The target was an anticodon-binding domain-containing protein, or possibly one domain of it. Its binding site spanned helices, strands and loops, mixing charged side chains with nonpolar patches. The binder was an antibody Fv.

Target sequence: MAAFLLAAYEEDEIGGEARTVLRLHPRLAPYKVAILPLSKKDSLIPIARDIFDRLGERYMVEYDDTQSIGKRYRRQDEIGTPLCITVDFDSLDDNAVTIRDRDSTQQVRVPLSDLENEVRARLGF

Starting heavy and light chains: VH: EVQLVQSGAEVKKPGASVKVSCKASGYRFKYAIIHWVRQAPGQGLEWIGGIYPYDGETKYRRKFQGRVTMTADTSTSTVYMELSSLRSEDTAVYYCTRIRSLGVPSEKHYWGQGTLVTVSS VL: DVQVTQSPSSLSASVGDRVTITCRSSQSVDPYIYPDRLSWYLHKPGKAPQLLIYGVSNRKSGVPDRFSGSGSGTDFTLTISSLQPEDFATYYCLQSEENPLTFGQGTKVEIK

In silico complex, binder last:
């Protein structure tokens, strides 16, 4: 058990600064997805909660509305969460969210109607 | 189509106040932050502050704290910026704008046409 | 606060010239938020600022491909590959990663 965690632990760079990342295969990650409302504003809660509940039917999902979004991404990278979903203020206008990939650090905008399929495709299960 | 339409030019004396309006259309007004930015003659663009219309929460640049008040009227989809204790250096074109500050970068940047405020004795 | 500094403050150029404008931020705000929220605007007197480039290098829909953005970390560049008559304006970079939003001081591109 400890040997698998040590083998998945990596240090690389993000923005010229050191990053600690746990590159677990998605099937081994304790959380598959983290739901990150950009702030604690009541306007974001219904949509963030709905995503959490829907994805939670199939996957282990974390919900985190504390601290800055960058610190939350850092924490999820360190515990091996493959995907982060950020609900922001524009989500209420365009019905879309941001997916961030742990390994590439790439972020893309995804319509809510496509979200479950996109998560399944990215996780591979 | 998203539009931000501002009130007309104003001339004020030092020590007075001015209230500029910004009427939004083409999107769900309540859920997008509106920022205010100004440009004094011969100067660059300067952020004043922003408001979230859903709950009326505001954030102001430190130099304007105490002189600026931003409000939103969701029934008319209109944001107001009031600047008090006007000085000649407050002469500027004032813009309202919708700019996304966090999340994936987006081309959805929208600006009002600008409102000239002139402060002269 | 994150400060952004543009250079040069002005330049004179002819139609067809290649123009390069640089923007330097005082720090990267949060390395975990990628790509950087650095935008380039074109501004003409009497008009609202017009977005050209967002997210360092993405052209807004409808912006001609003679405009390109590049850079990372604290150093960013706007390039106009072949200047056209309508491109004589003042250009601003904007960092919108954190409040206060900060603009560069501007680069005025004038006809030679």
């Amino acid at each position: 058990m400890a040997a698998f965690l040590l083998a998945a632990y990596e240090e690389d760079e993000i923005g010229g600064e050191a990053r600690t990342v746990l590159r677990l295969h998605p099937r081994l990650a304790p959380y598959k997805v983290a739901i990150l409302p950009l702030s604690k504003k009541d306007s974001l809660i219904p949509i963030a909660r709905d995503i959490f509940d829907r994805l939670g039917e199939r996957y282990m999902v974390e919900y985190d509305d504390t601290q800055s979004i960058g610190k939350r991404y850092r924490r999820q990278d360190e515990i091996g969460t493959p995907l982060c979903i950020t609900v922001d203020f524009d989500s209420l206008d365009d019905n879309a969210v941001t997916i961030r990939d742990r390994d590439s650090t790439q972020q893309v905008r995804v319509p809510l109607s496509d979200l479950e399929n996109e998560v399944r495709a990215r996780l591979g299960f | 189509e998203v539009q931000l339409v501002q009130s007309g030019a104003e001339v004020k004396k030092p020590g007075a106040s001015v209230k500029v309006s910004c009427k939004a259309s083409g999107y769900r007004f309540k859920y997008a932050i509106i920022h205010w930015v100004r440009q004094a003659p011969g100067q660059g663009l300067e952020w004043i502050g922003g408001i979230y219309p859903y709950d009326g929460e505001t954030k102001y640049r430190r130099k304007f704290q105490g002189r600026v008040t931003m409000t939103a009227d969701t029934s008319t989809s209109t944001v107001y910026m009031e600047l008090s204790s006007l000085r000649s250096e407050d002469t500027a074109v004032y813009y309202c704008t919708r700019i996304r500050s966090l999340g994936v970068p987006s081309e959805k940047h929208y600006w009002g046409q600008g409102t000239l405020v002139t402060v002269s004795s | 606060d994150v400060q952004v500094t543009q250079s040069p403050s002005s330049l004179s150029a002819s139609v067809g010239d290649r123009v390069t404008i640089t923007c330097r931020s005082s720090q990267s705000v949060d390395p975990y938020i990628y790509p950087d929220r650095l935008s380039w605007y074109l501004h003409k007197p009497g008009k609202a600022p017009q977005l050209l480039i967002y997210g360092v290098s993405n052209r807004k829909s409808g912006v001609p491909d003679r405009f390109s953005g590049s850079g990372s970390g604290t150093d960013f560049t706007l390039t106009i590959s072949s200047l056209q008559p309508e491109d004589f304006a003042t250009y601003y970079c904007l960092q919108s990663e954190e409040n206060p939003l900060t603009f560069g001081q501007g680069t005025k591109v004038e006809i030679k």

Every structure here was predicted, and every verdict on binding was computed from those models rather than measured. Residues are numbered sequentially along each chain, without an antibody numbering scheme.

At the start, heavy-chain CDR-H1 lay against target S43, F89, L92 and D93, CDR-H2 gathered around target K41, and CDR-H3 reached target L38, D88, D90 and T98. Light-chain CDR-L1 covered target I14 and the helix carrying I69 to R74. Each step altered the incumbent, the best design up to that point.

## Step 1: Light-chain P31S

The light-chain P31S variant was predicted to associate with the target less readily than the incumbent, and was discarded. P31 had packed against target I14. Serine is more polar and flexible, so it may have weakened that contact or loosened CDR-L1, although the variant gave no reliable pose to inspect.

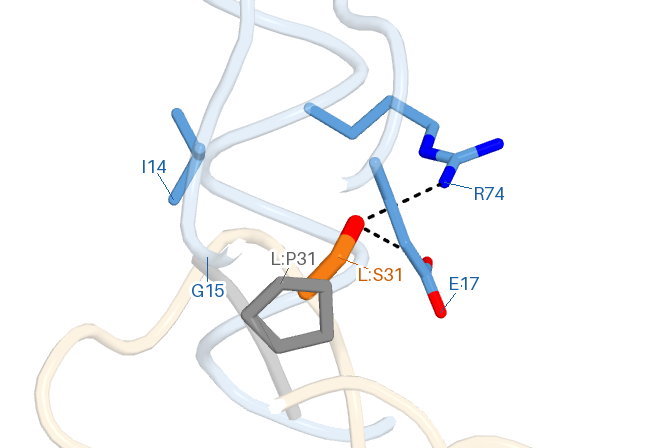
Light-chain P31S near target I14, G15, E17 and R74, with the old side chain gray, the new one orange and target residues blue. Each close-up shows one of several predicted models, with close polar atoms joined by dashes; the text follows the consensus of the predictions, so the two can differ.

## Step 2: Heavy-chain Y54A

Heavy-chain Y54A amounted to a large downgrade in predicted binding, so the tyrosine stayed. Its ring had rested on target S43. The variant could not be placed with confidence, but alanine's methyl group was probably too small to cover the same surface.

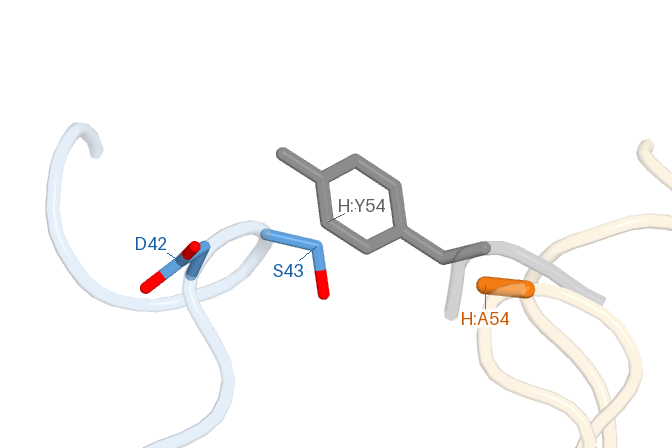
Heavy-chain Y54A beside target D42 and S43.

## Step 3: Light-chain I33P

For light-chain I33P, the prediction was a severe impairment, and the incumbent stood. I33 had lain against target I69 and G70, whereas proline's contacts were left uncertain. Proline restricts the backbone and lacks an amide hydrogen, so it may have distorted CDR-L1.

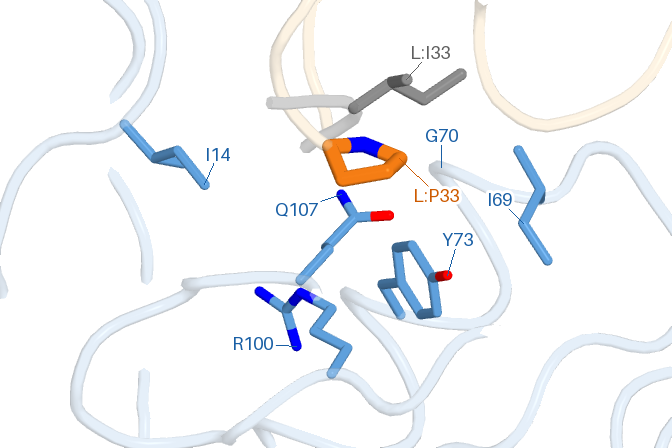
Light-chain I33P with target residues including I69, G70 and Y73.

## Step 4: Heavy-chain R98N

With heavy-chain R98N, the antibody was expected to bind less readily than the incumbent, and the substitution was dropped. R98, at the base of CDR-H3, had formed salt bridges with target D90 and D93. No dependable pose emerged, but a short, neutral asparagine cannot form such ion pairs, which likely explained the loss.

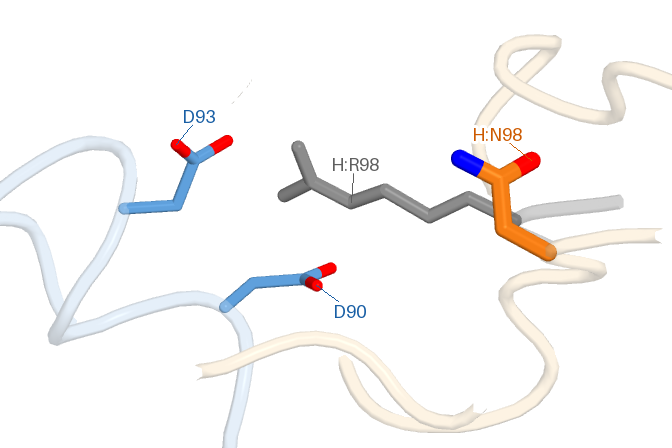
Heavy-chain R98N with target D90 and D93.

## Step 5: Heavy-chain Y52F/light-chain Y34F

Heavy-chain Y52F/light-chain Y34F was a steep downgrade in modelled binding and was rejected. Heavy-chain Y52 had packed against target K41, S43 and F89 and hydrogen-bonded to S43. Light-chain Y34 had bonded to target Q107 through its backbone, which phenylalanine retains. The Y52 hydroxyl was therefore the likelier loss, but a double substitution without a trustworthy pose could not establish this.

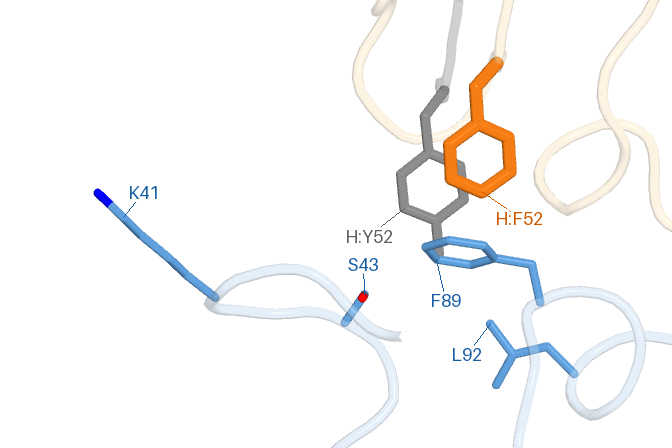
Heavy-chain Y52F among target K41, S43, F89 and L92.

## Step 6: Heavy-chain Y52V

The computed verdict on heavy-chain Y52V was a major impairment, and tyrosine was again retained. Valine's placement was unresolved, but it offered neither a hydroxyl for target S43 nor a broad ring to span K41 and F89. Both replacements at this position were thus consistent with a need for the whole tyrosine.

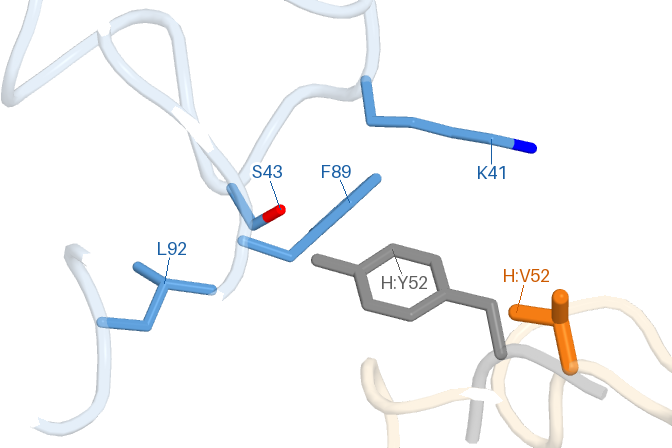
Heavy-chain Y52V among target K41, S43, F89 and L92.

## Step 7: Heavy-chain R28I

The heavy-chain R28I variant was predicted to associate far less readily than the incumbent, and was set aside. In CDR-H1, R28 had hydrogen-bonded to the backbone of target L92, while its own backbone bonded to target D93. The variant had no convincing pose. Isoleucine's nonpolar side chain could not supply the first bond, and its branching may have disturbed the second.

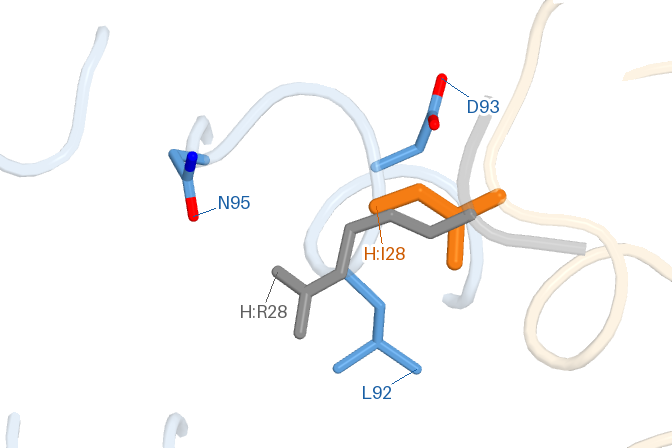
Heavy-chain R28I near target L92, D93 and N95.

## Step 8: Heavy-chain D55W/light-chain D30Y

Heavy-chain D55W/light-chain D30Y counted as a large predicted downgrade and was not kept. Heavy-chain D55 had packed against target K41 and formed a salt bridge with it, while light-chain D30 only grazed target S68, G70 and K71. Losing the ion pair or adding two bulky rings could have been responsible, and no reliable structure was available to distinguish these causes.

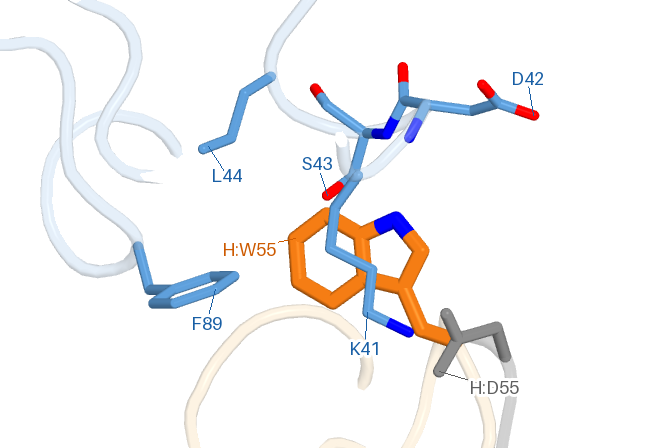
Heavy-chain D55W, laid onto the earlier design's pose, near target K41, D42, S43, L44 and F89.

## Step 9: Heavy-chain Y54L

For heavy-chain Y54L, the model indicated a severe impairment, leaving the incumbent in place. Whether leucine preserved the contact with target S43 could not be determined. Since alanine had also fared badly, restoring nonpolar bulk seemed insufficient, and the flat ring or its hydroxyl may have suited this polar edge better.

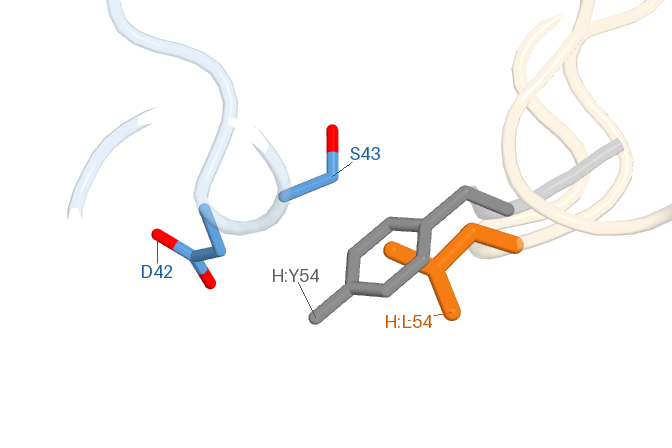
Heavy-chain Y54L beside target D42 and S43.

## Step 10: Heavy-chain Y54S/L102T

The heavy-chain Y54S/L102T variant was expected to bind much less readily than the incumbent and was discarded. Y54 had contacted target S43, and L102 target L38, but neither replacement could be located confidently. The earlier results at position 54 suggested that losing the ring was enough to explain the decline, so the effect of L102T remained unknown.

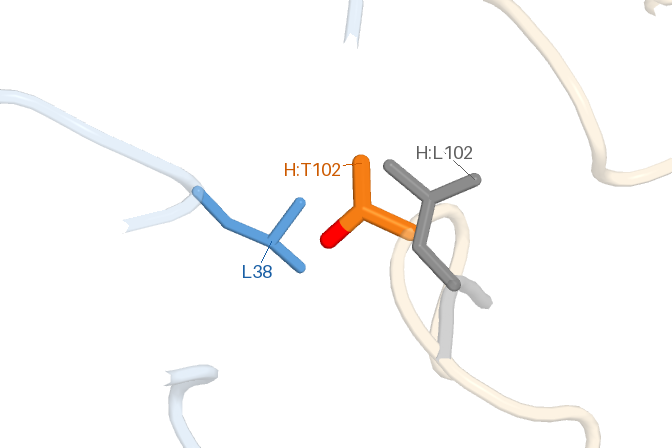
Heavy-chain L102T next to target L38.

## Step 11: Heavy-chain R28K

Heavy-chain R28K was an upgrade to predicted binding, and the variant became the incumbent. Lysine preserved the hydrogen bond to the backbone of target L92 and the bond from its own backbone to target D93, and added packing against D93. Unlike isoleucine, it remained long and positively charged, and its slimmer tip may have fitted beside the aspartate more easily than arginine's.

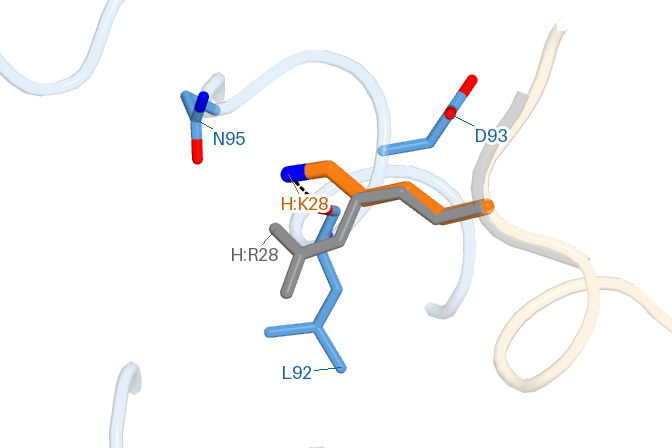
Heavy-chain R28K near target L92, D93 and N95.

## Step 12: Heavy-chain E57Q

The forecast for heavy-chain E57Q was a large impairment, so glutamate stayed. E57 had lain against target K41 and formed a salt bridge with it. Although the variant lacked a credible pose, glutamine has nearly the same size and shape, which pointed to the negative charge as the important feature.

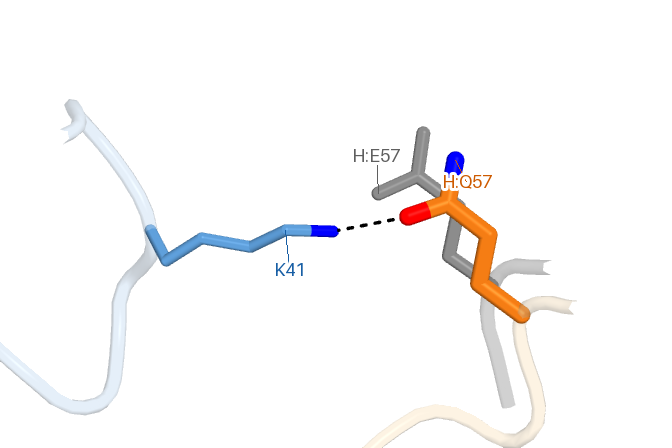
Heavy-chain E57Q with target K41.

## Step 13: Heavy-chain G103L

The heavy-chain G103L variant was predicted to associate more readily than the incumbent, and replaced it. Glycine had merely brushed target D88, whereas leucine packed against target I69 and T86. The neighbouring heavy-chain L102 also shifted its contact from target L38 to D90. The gain plausibly came from burying nonpolar surface that glycine, with no side chain, had left uncovered.

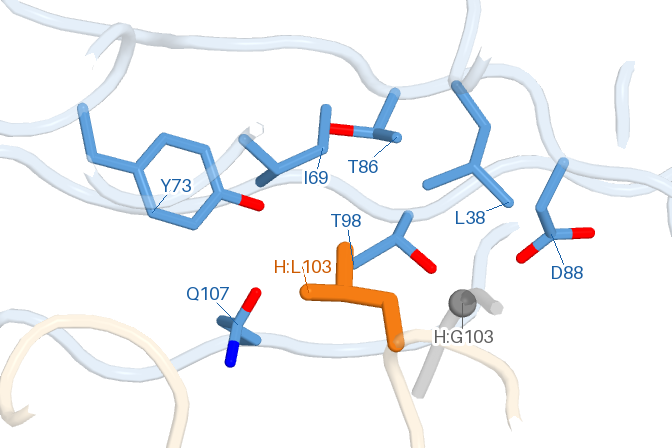
Heavy-chain G103L among target residues including I69, T86, D88 and T98.

## Step 14: Light-chain I33P

Light-chain I33P, repeated on the new incumbent, was again a large downgrade in computed binding and was rejected. Isoleucine by now contacted target I69, G70 and Y73, and proline kept only Y73. This fitted the idea that proline held the loop poorly against the target helix.

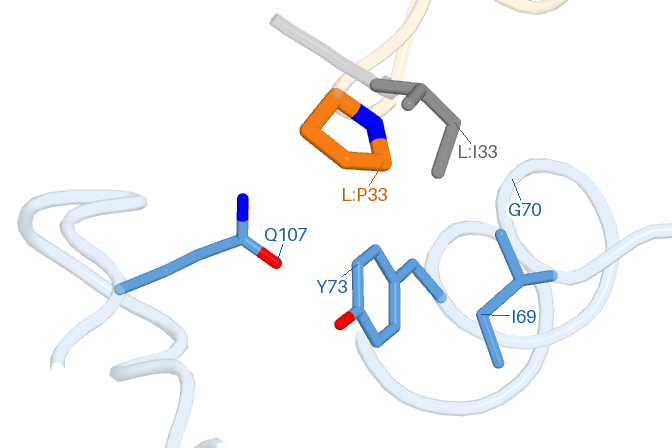
Light-chain I33P with target I69, G70, Y73 and Q107.

## Step 15: Heavy-chain L102G/V104L

For heavy-chain L102G/V104L, the prediction was an improvement, and both substitutions were carried forward. Position 102 exchanged side-chain packing against target D90 for a backbone hydrogen bond to it. V104 had by then only skimmed target T98, while the longer leucine settled against T98 and Q107.

Elsewhere, heavy-chain L103 gained a backbone hydrogen bond to target D88, and heavy-chain R98 lost its salt bridge to D90. Glycine may have let the backbone approach the aspartates while leucine extended the packing, but neither substitution was tested alone.

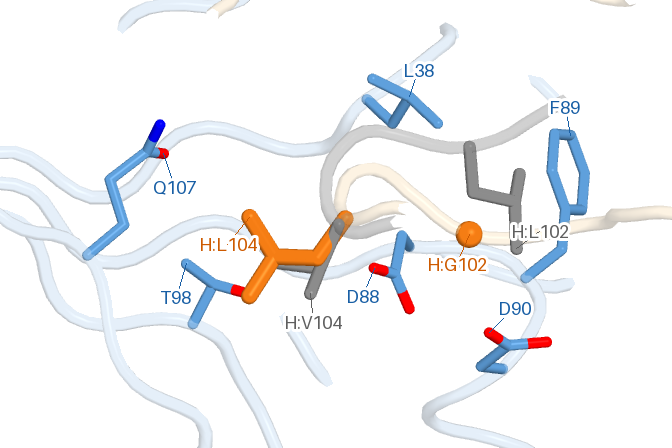
Heavy-chain L102G/V104L with target residues including D88, D90, T98 and Q107.

## Step 16: Light-chain I33T

The light-chain I33T variant was expected to associate about as readily as the incumbent, which was retained. Threonine kept isoleucine's contact with target I69 but gave up G70 and Y73. Set beside the proline results, this suggested that a beta-branched residue reaching I69, without proline's backbone constraint, was sufficient.

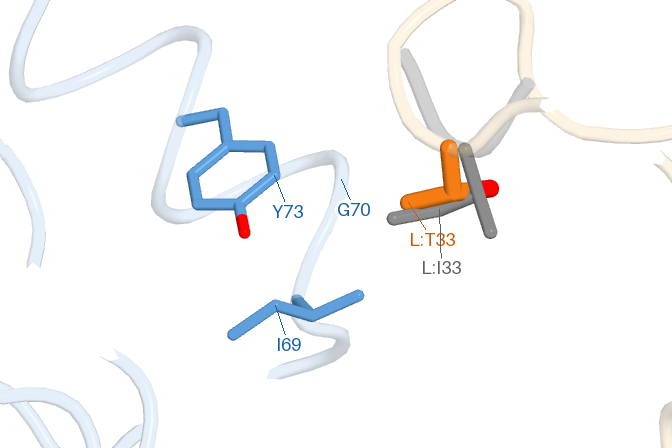
Light-chain I33T with target I69, G70 and Y73.

## Step 17: Heavy-chain L103K/light-chain Y32V

Heavy-chain L103K/light-chain Y32V was a sharp downgrade in predicted binding and was dropped. Heavy-chain L103 had packed against target I69, T86 and T98, and light-chain Y32 against target I14, R19, G70, Y73 and R74. The variant could not be positioned reliably. Burying a lysine charge, removing the broad ring, or both may have caused the loss.

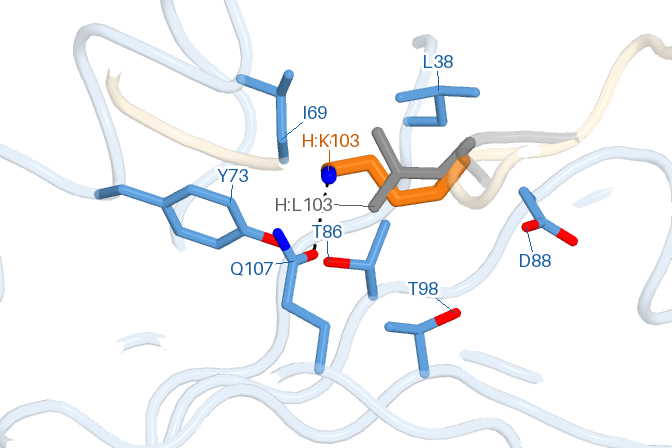
Heavy-chain L103K among target residues including I69, T86, D88 and T98.

## What the predictions favored

The best design carried heavy-chain R28K/L102G/G103L/V104L and an unchanged light chain. It was predicted to bind far better than the start, with moderate confidence in the modelled interface.

Final heavy and light chains: VH: EVQLVQSGAEVKKPGASVKVSCKASGYKFKYAIIHWVRQAPGQGLEWIGGIYPYDGETKYRRKFQGRVTMTADTSTSTVYMELSSLRSEDTAVYYCTRIRSGLLPSEKHYWGQGTLVTVSS VL: DVQVTQSPSSLSASVGDRVTITCRSSQSVDPYIYPDRLSWYLHKPGKAPQLLIYGVSNRKSGVPDRFSGSGSGTDFTLTISSLQPEDFATYYCLQSEENPLTFGQGTKVEIK

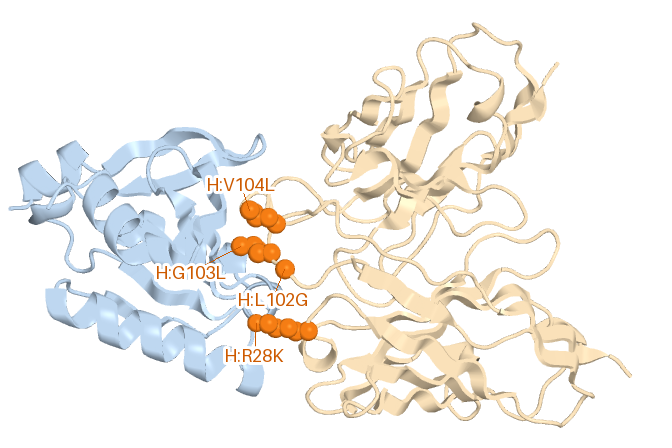
The final complex, with the target pale blue, the binder pale orange and the side chains that differ from the start as orange spheres.

The predictions favored complementary charges: acidic heavy-chain D55 and E57 at target K41, and basic heavy-chain K28 and R98 at target D93. They also favored tyrosines at heavy-chain 52 and 54 around target S43, where the untested heavy-chain Y31 packed as well.

In CDR-H3, the preferred arrangement was a leucine at heavy-chain 103 against target I69 and T86, flanked by the jointly introduced G102 and L104. This loop offered nonpolar side chains to the surface around target T98 and backbone hydrogen bonds to D88 and D90. Light-chain P31 and Y32 covered target I14 and its surroundings, while light-chain 33 accepted either isoleucine or threonine against target I69.

The changes to avoid, on these predictions, were neutralizing heavy-chain 57 or 98, placing isoleucine at heavy-chain 28, replacing either of those CDR-H2 tyrosines with an aliphatic residue, exchanging light-chain P31 for serine, and introducing proline at light-chain 33. Tryptophan at heavy-chain 55, lysine at heavy-chain 103 and valine at light-chain 32 were also suspect, although each was tried only alongside another substitution.